User: How does a binder grip a surface where exposed hydrophobic side chains lie among acidic ones? My target is an ankyrin repeat domain-containing protein from Verrucomicrobiales, and my binder is a nanobody.

Target: MSSTRPEWYQFRDVLERADFSAASALLEGDSSLLHKENGIGESVLHFLAVENNQPAIEWLHTRGADLNATNKFGTPLLFEMAQLGYRDLLLWLVEHGADPKRKDAQGQRIDEYLAEFDKPEMIEFIKQHITP

Starting nanobody: QVQLQESGGGLVQAGGSLRLSCAASGYVFILLWTGWYRQAPGKEREFVAAISMNGRTAYADSVKGRFTISRDNAKNTVYLQMNSLKPEDTAVYYCAAITFGPRRKEYWGQGTQVTVSS

Backbone model:
């Protein structure tokens, strides 16, 4: 329950169903939608990334969305996607400019972050495919 | 469904302290983070503090150094220790929790009143 902007949900909805023509029209009418947050402080980029919606993330990237953004805890999007186990999206993000060697706000690299969640399989995946 | 029950609000003199609790109950859920928001009369609800699944914390600038969020996983309870309270901290404090998975869900408590007298 917050002062929710209906335009945020409209933008989220068209992207969720991959209606990129409608998404483009909305963004042309209000470019702030790219960064606008909902009532809990999340952009549409973060919301759809947590849902593993790679087509929407790819579209948002072509419109200038910041793939290196952090959440309110200072955790990079890349780290969140790794913790959630989204291997394909993780690879896509690195290929398109997300920095796998950066540190989060607590000074931790991605492997140290993942260790806090007991994710040894993802740590190994990253060593093999991302930061060998 | 997750249910959130706040407690610990009340009337306190400026400079005083209160500890709010947010107890979570419900069938097996994984929470991405739990946090506190507050709403003063005539104002929009604002972020206060949050704690993530792995214990990371975030605070609004207005409360840094005075408020501390913590969690007791055994009790499924999140605490907000509020020290050095000011009259501008007066508000209804709401606990919020966010779940994992598709179509992330927000859960909100009913709110607890905190009143700080000068």
């Amino acid at each position: 329950m917050s002062s929710t902007r209906p335009e945020w949900y409209q933008f989220r909805d068209v992207l969720e169903r991959a209606d990129f023509s409608a998404a483009s029209a909305l963004l042309e009418g209000d470019s702030s939608l790219l960064h606008k947050e909902n009532g809990i402080g999340e952009s549409v980029l973060h919301f759809l990334a947590v849902e593993n919606n790679q087509p929407a993330i790819e579209w948002l990237h072509t419109r200038g969305a910041d793939l290196n953004a952090t959440n309110k805890f200072g955790t990079p999007l890349l780290f969140e996607m790794a913790q959630l186990g989204y291997r394909d999206l993780l690879l896509w993000l690195v290929e398109h400019g997300a920095d796998p060697k950066r540190k989060d706000a607590q000074g931790q690299r991605i492997d140290e972050y993942l260790a806090e969640f007991d994710k040894p399989e993802m740590i190994e995946f990253i060593k093999q495919h991302i930061t060998p | 469904q997750v249910q959130l029950q706040e407690s610990g609000g009340g009337l306190v003199q400026a400079g005083g302290s209160l500890r709010l609790s947010c107890a979570a109950s419900g069938y097996v859920f994984i929470l991405l983070w739990t946090g506190w928001y507050r709403q003063a009369p005539g104002k929009e609800r604002e972020f206060v503090a949050a704690i993530s699944m792995n214990g990371r914390t975030a605070y609004a600038d207005s409360v840094k150094g005075r408020f501390t969020i913590s969690r007791d996983n055994a009790k499924n309870t999140v605490y907000l220790q509020m020290n050095s309270l000011k009259p501008e901290d007066t508000a209804v404090y709401y606990c919020a929790a966010i779940t994992f998975g598709p179509r992330r869900k927000e859960y909100w408590g009913q709110g607890t009143q905190v009143t700080v007298s000068s």

Expert: It has to cover the greasy patches while giving nearby carboxylates polar partners or access to water. The structures and outcomes here are computed, not measured, so real binding may differ. Numbering is sequential along each chain and follows no antibody scheme. Each step is compared with the parent, the best design so far.

User: Binder N54 hydrogen-bonds to target E116 and touches F117, while binder R104 forms a salt bridge with target E42 and lies against F47 and V50. What is expected of N54→K/R104→W?

Expert: Binding is likely much impaired. No reliable bound arrangement emerges, so contacts cannot explain the loss, and neither mutation can be singled out.

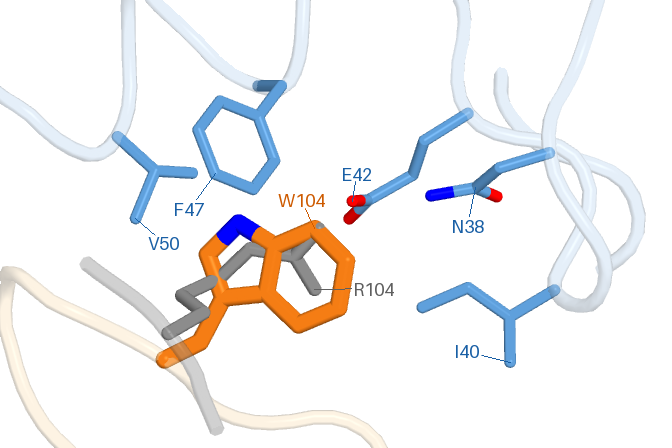
Binder R104→W, old side chain gray and new orange, with target N38, I40, E42, F47 and V50 in blue. These views use one predicted model apiece and draw its polar contacts as dashes; the text goes by what most predictions agree on, which may be fewer bonds.

User: Binder M53 grazes target Q83. How is binding affected by M53→I?

Expert: Hardly at all, in the prediction. Isoleucine rests against target F117 with no evident benefit, and the parent stays.

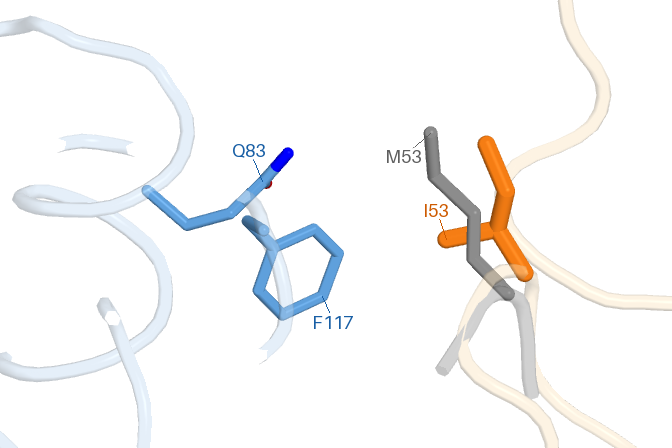
M53→I with target Q83 and F117.

User: Binder R56 pairs with target D104 and E116, hydrogen-bonds to Q106 and Q108, and contacts F73 and Y113. What does R56→L do to the bound state?

Expert: It is predicted to be destabilised. Leucine keeps only target F73 and Q106, and a short hydrocarbon probably suits this acidic patch poorly.

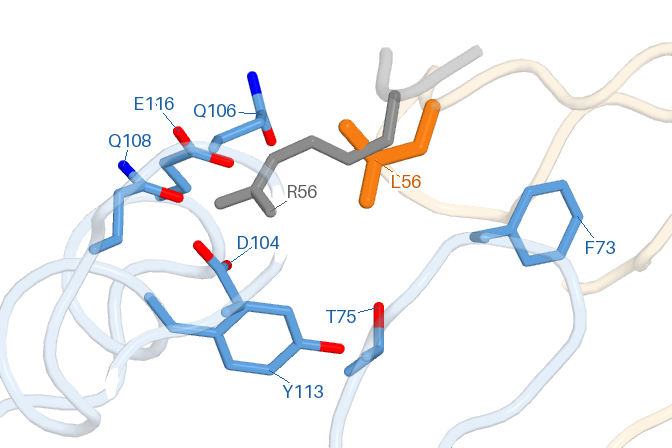
R56→L with target F73, D104, Q106 and E116.

User: Binder I98 touches target I40, and binder P102 has no steady partner. If I introduce I98→H/P102→R, does binding go down?

Expert: No, predicted binding goes up, and this becomes the parent. Histidine keeps target I40, and arginine brushes E51. The binder's G101 backbone gains hydrogen bonds to target V50 and Y86, suggesting a better-seated CDR3 loop, though either mutation could be responsible.

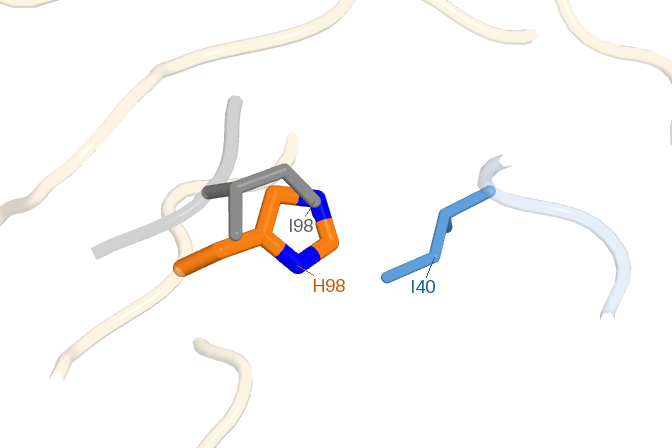
I98→H with target I40.

User: Binder R56 sits in its acidic patch, and binder F100 leans on target L84. Is R56→G/F100→Y predicted to bind better?

Expert: No, predicted worse. Tyrosine keeps target L84, but glycine scarcely reaches F73, and binder N54 loses its bond to target E116. Emptying position 56 is a plausible cause, though not isolated here.

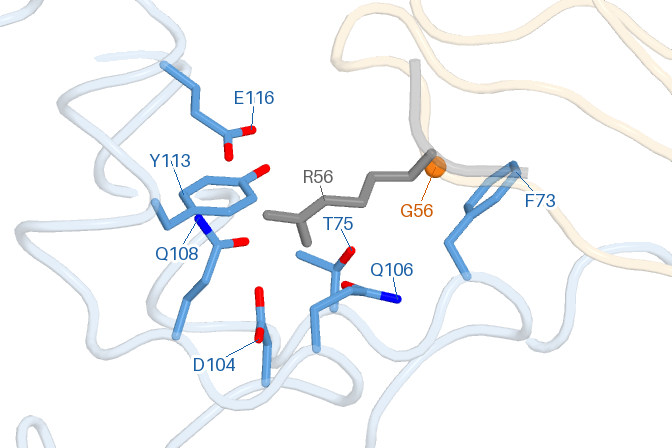
R56→G with target F73, D104, Q106 and E116.

User: Binder N54 bonds to target E116, and binder R104 engages target E42, F47, V50 and E51. What is expected of N54→Y/R104→I?

Expert: Binding is likely much impaired. The nanobody shifts, with tyrosine against target Q83, L84 and F117, and the isoleucine backbone bonded to target R12. Losing two partners for the target's acids probably outweighs the new packing.

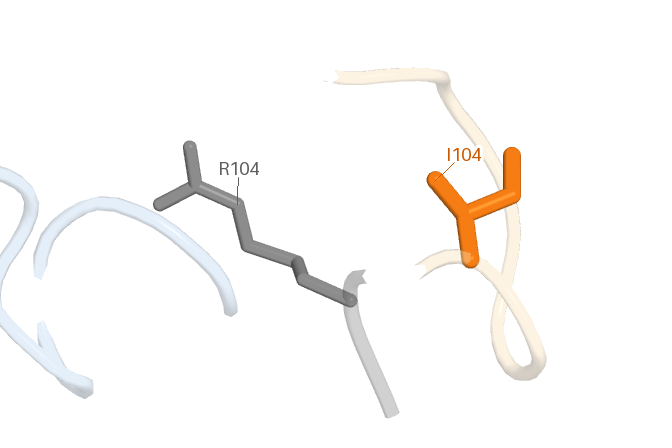
R104→I, with the old binder laid onto the new pose and no target residue close enough to draw.

User: How is binding affected by N54→G alone, where asparagine meets target E116 and F117?

Expert: Very negatively, the prediction says. Glycine only skims target F117, and binder G101 loses both hydrogen bonds. The asparagine amide appears to anchor CDR2, although glycine's flexibility may also cost something.

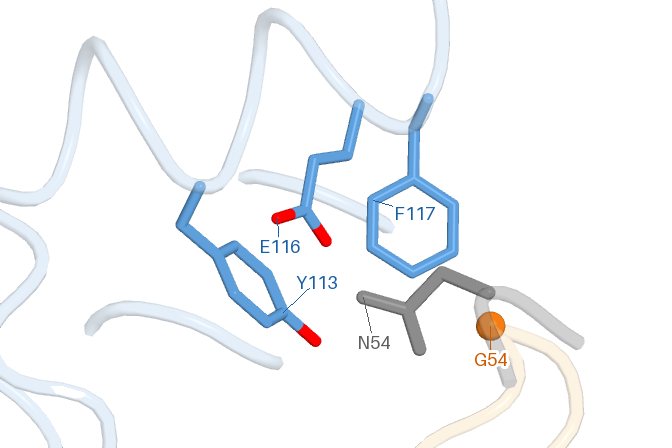
N54→G with target Y113, E116 and F117.

User: Binder F100 rests on target L84. What does F100→L do to the bound state?

Expert: Its predicted stability is essentially unaltered, so the parent stays. Leucine hardly reaches target L84, and binder G101 loses its hydrogen bonds, which suggests those bonds are dispensable.

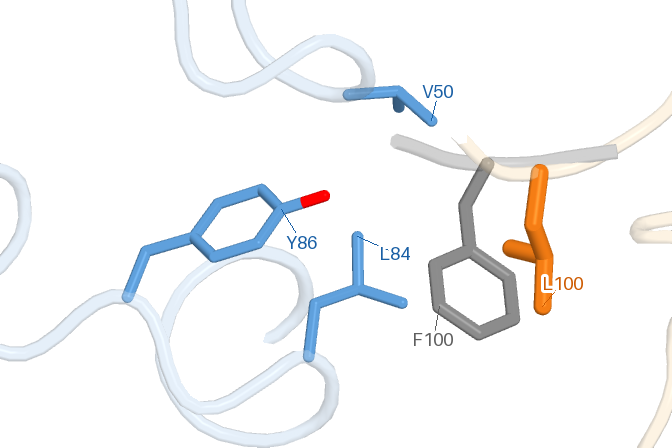
F100→L with target V50, L84 and Y86.

User: Binder L32 touches target V50, and binder H98 touches target I40. With L32→Y/H98→L, does binding drop?

Expert: No, it is predicted to rise, making this the parent. Tyrosine spans target V50, E80 and L84 and hydrogen-bonds to E80, while leucine contacts target I40 and E42. Broader coverage may explain the gain, but the credit cannot be divided.

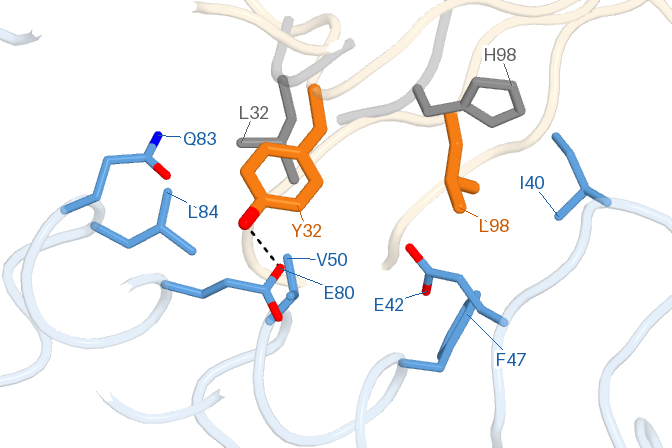
L32→Y/H98→L with target I40, E42, V50, E80 and L84.

User: Binder A50 sits against target F73, which binder I51 only grazes. Is A50→I/I51→W predicted to bind better?

Expert: No, predicted far worse. Isoleucine reaches target K72 and F73, while tryptophan adds no contact, and binder W33 loses a hydrogen bond to target E42. The added bulk may crowd the interface or distort CDR2.

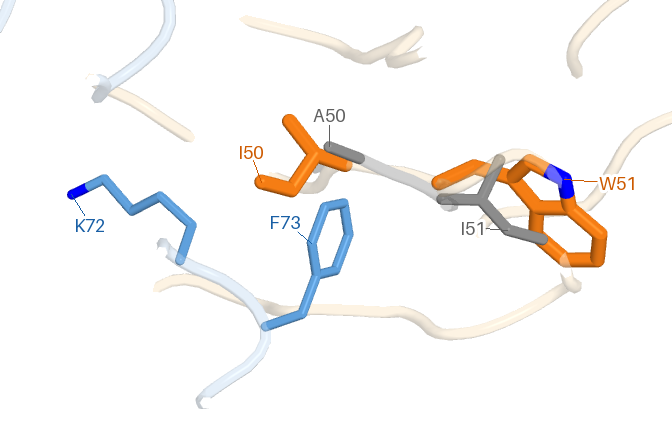
A50→I/I51→W with target K72 and F73.

User: Binder W33 contacts target I40, K72 and F73 and hydrogen-bonds to E42. What is expected of W33→Y?

Expert: Binding is likely improved, and this becomes the parent. Tyrosine keeps target I40 and F73 and bonds to E80, while binder Y32 releases target E80 and V50. In the binder's framework, Y37 gains a bond to the target G39 backbone, and E44 a salt bridge to target R5. The smaller ring may let the framework settle closer.

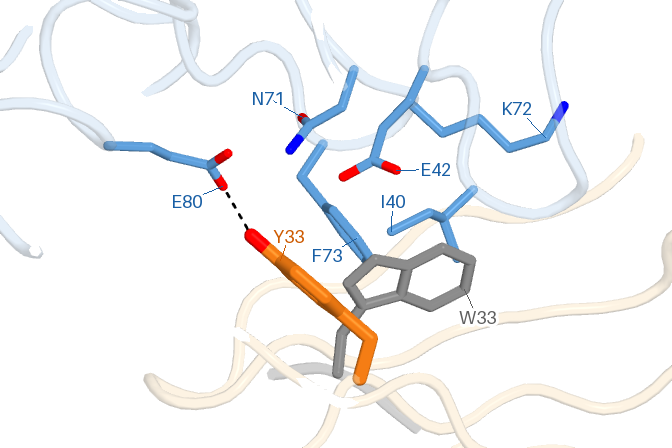
W33→Y with target I40, E42, F73 and E80.

User: Binder A58 lies against target K72 and F73. How is binding affected by A58→N?

Expert: Negatively, as modelled. Asparagine keeps both contacts and bonds to the target K72 backbone, but binder Y33 and Y37 lose their hydrogen bonds. One added bond may come at the expense of fit elsewhere.

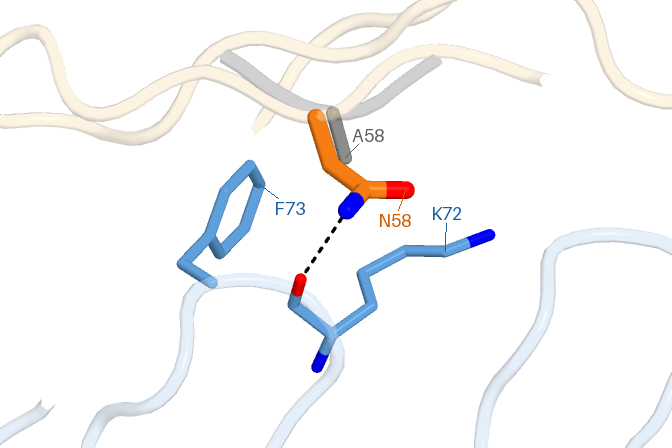
A58→N with target K72 and F73.

User: Binder I51 skims target F73, and binder R56 pairs with target D104 and E116. What does I51→T/R56→K do to the bound state?

Expert: Predicted stability is about the same, and the parent stays. Threonine still skims target F73, and lysine contacts F73 and Q106 without the salt bridges. A long side chain with a positive tip may suffice.

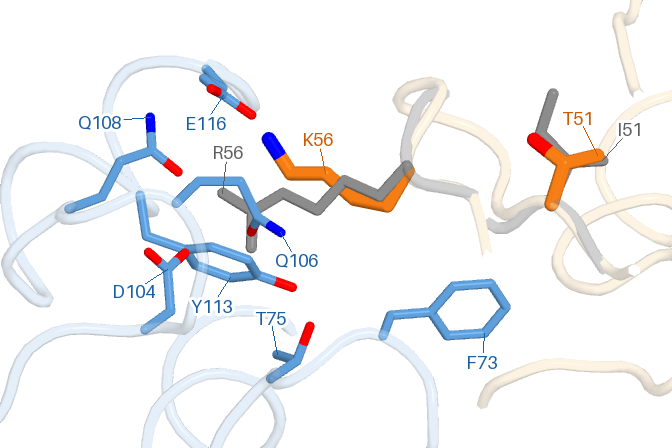
I51→T/R56→K with target F73, D104, Q106 and E116.

User: If I introduce R56→E, where arginine meets those two target acids, does binding go down?

Expert: Yes, predicted binding drops sharply. The nanobody shifts, glutamate meets target F73, T75 and F117, and binder N54 loses its bond to target E116. Charge repulsion is the likely cause.

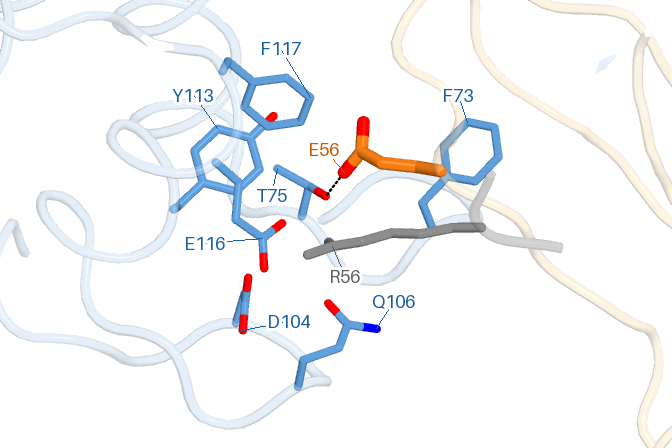
R56→E with target F73, T75, D104, E116 and F117.

User: Binder R104 pairs with target E42 and lies along F47, V50 and E51. Is R104→L predicted to bind better?

Expert: No, predicted far worse. Leucine preserves the packing but loses the salt bridge, so hydrocarbon alone seems unable to replace arginine's guanidinium group.

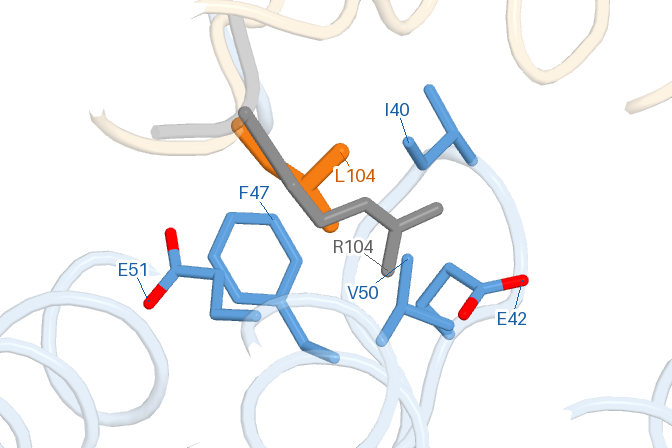
R104→L with target E42, F47, V50 and E51.

User: Binder R56 contacts target F73, Q106, Q108 and Y113 besides the acids. What is expected of R56→Y?

Expert: Binding is likely comparable, and the parent stays. Tyrosine lies against target F73 and Q106 and hydrogen-bonds to Q108 and E116. Reach and a hydrogen-bond donor apparently matter more here than positive charge.

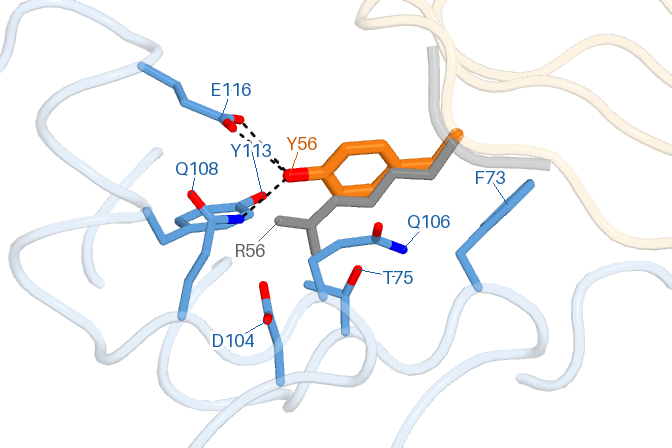
R56→Y with target F73, Q106, Q108 and E116.

User: How is binding affected by R104→K, where arginine pairs with target E42?

Expert: Very negatively, by prediction. Lysine keeps the salt bridge and packing, though the backbone hydrogen bond to target E51 and some framework contacts disappear. The contacts don't fully explain so large a loss, but arginine's flat, multi-donor tip may be needed.

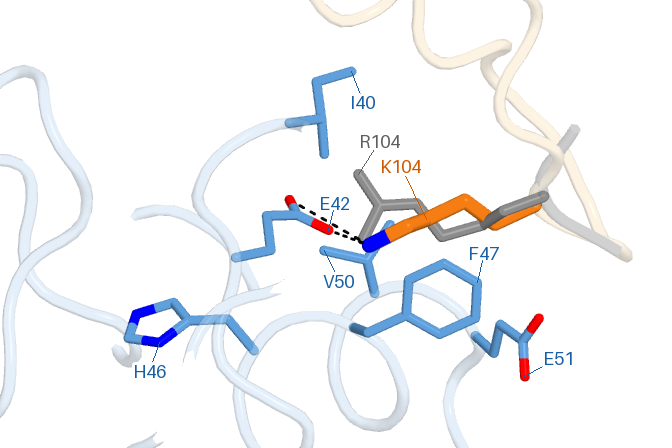
R104→K with target E42, F47, V50 and E51.

User: Which design comes out best?

Expert: The one carrying L32→Y/W33→Y/I98→L/P102→R. It is predicted to bind far better than the start, with a confidently modelled interface.

Final nanobody: QVQLQESGGGLVQAGGSLRLSCAASGYVFILYYTGWYRQAPGKEREFVAAISMNGRTAYADSVKGRFTISRDNAKNTVYLQMNSLKPEDTAVYYCAALTFGRRRKEYWGQGTQVTVSS

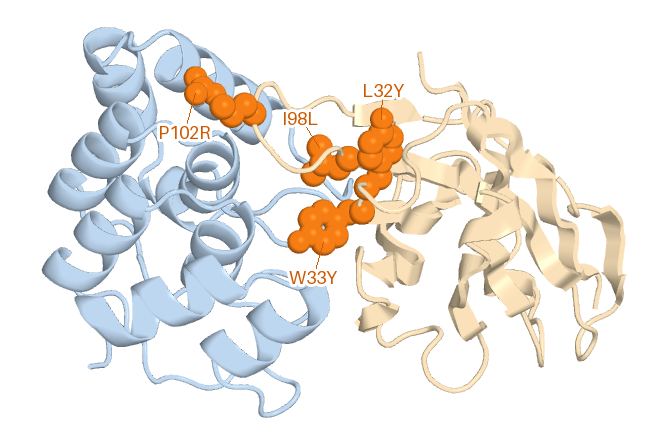
The final complex, target pale blue and binder pale orange, with side chains that differ from the start as orange spheres.

User: What does this target want from a binder?

Expert: The predictions favor side chains that pack while offering a donor to an acid: binder R104 at target E42, binder N54 at target E116, and binder Y33 between target I40, F73 and E80. Binder position 56 is more tolerant, accepting arginine, tyrosine or, alongside I51→T, lysine.

They also favor small residues at binder 50 and 58 against target F73, and phenylalanine or leucine at binder 100. Binder Y32, L98 and R102 belong to the best design, but their individual contributions are unresolved.

On the binder, the predictions argue against glutamate or a short nonpolar residue at 56, extra bulk around 50, 51 and 58, removing the amide at 54, and replacing R104, even with lysine.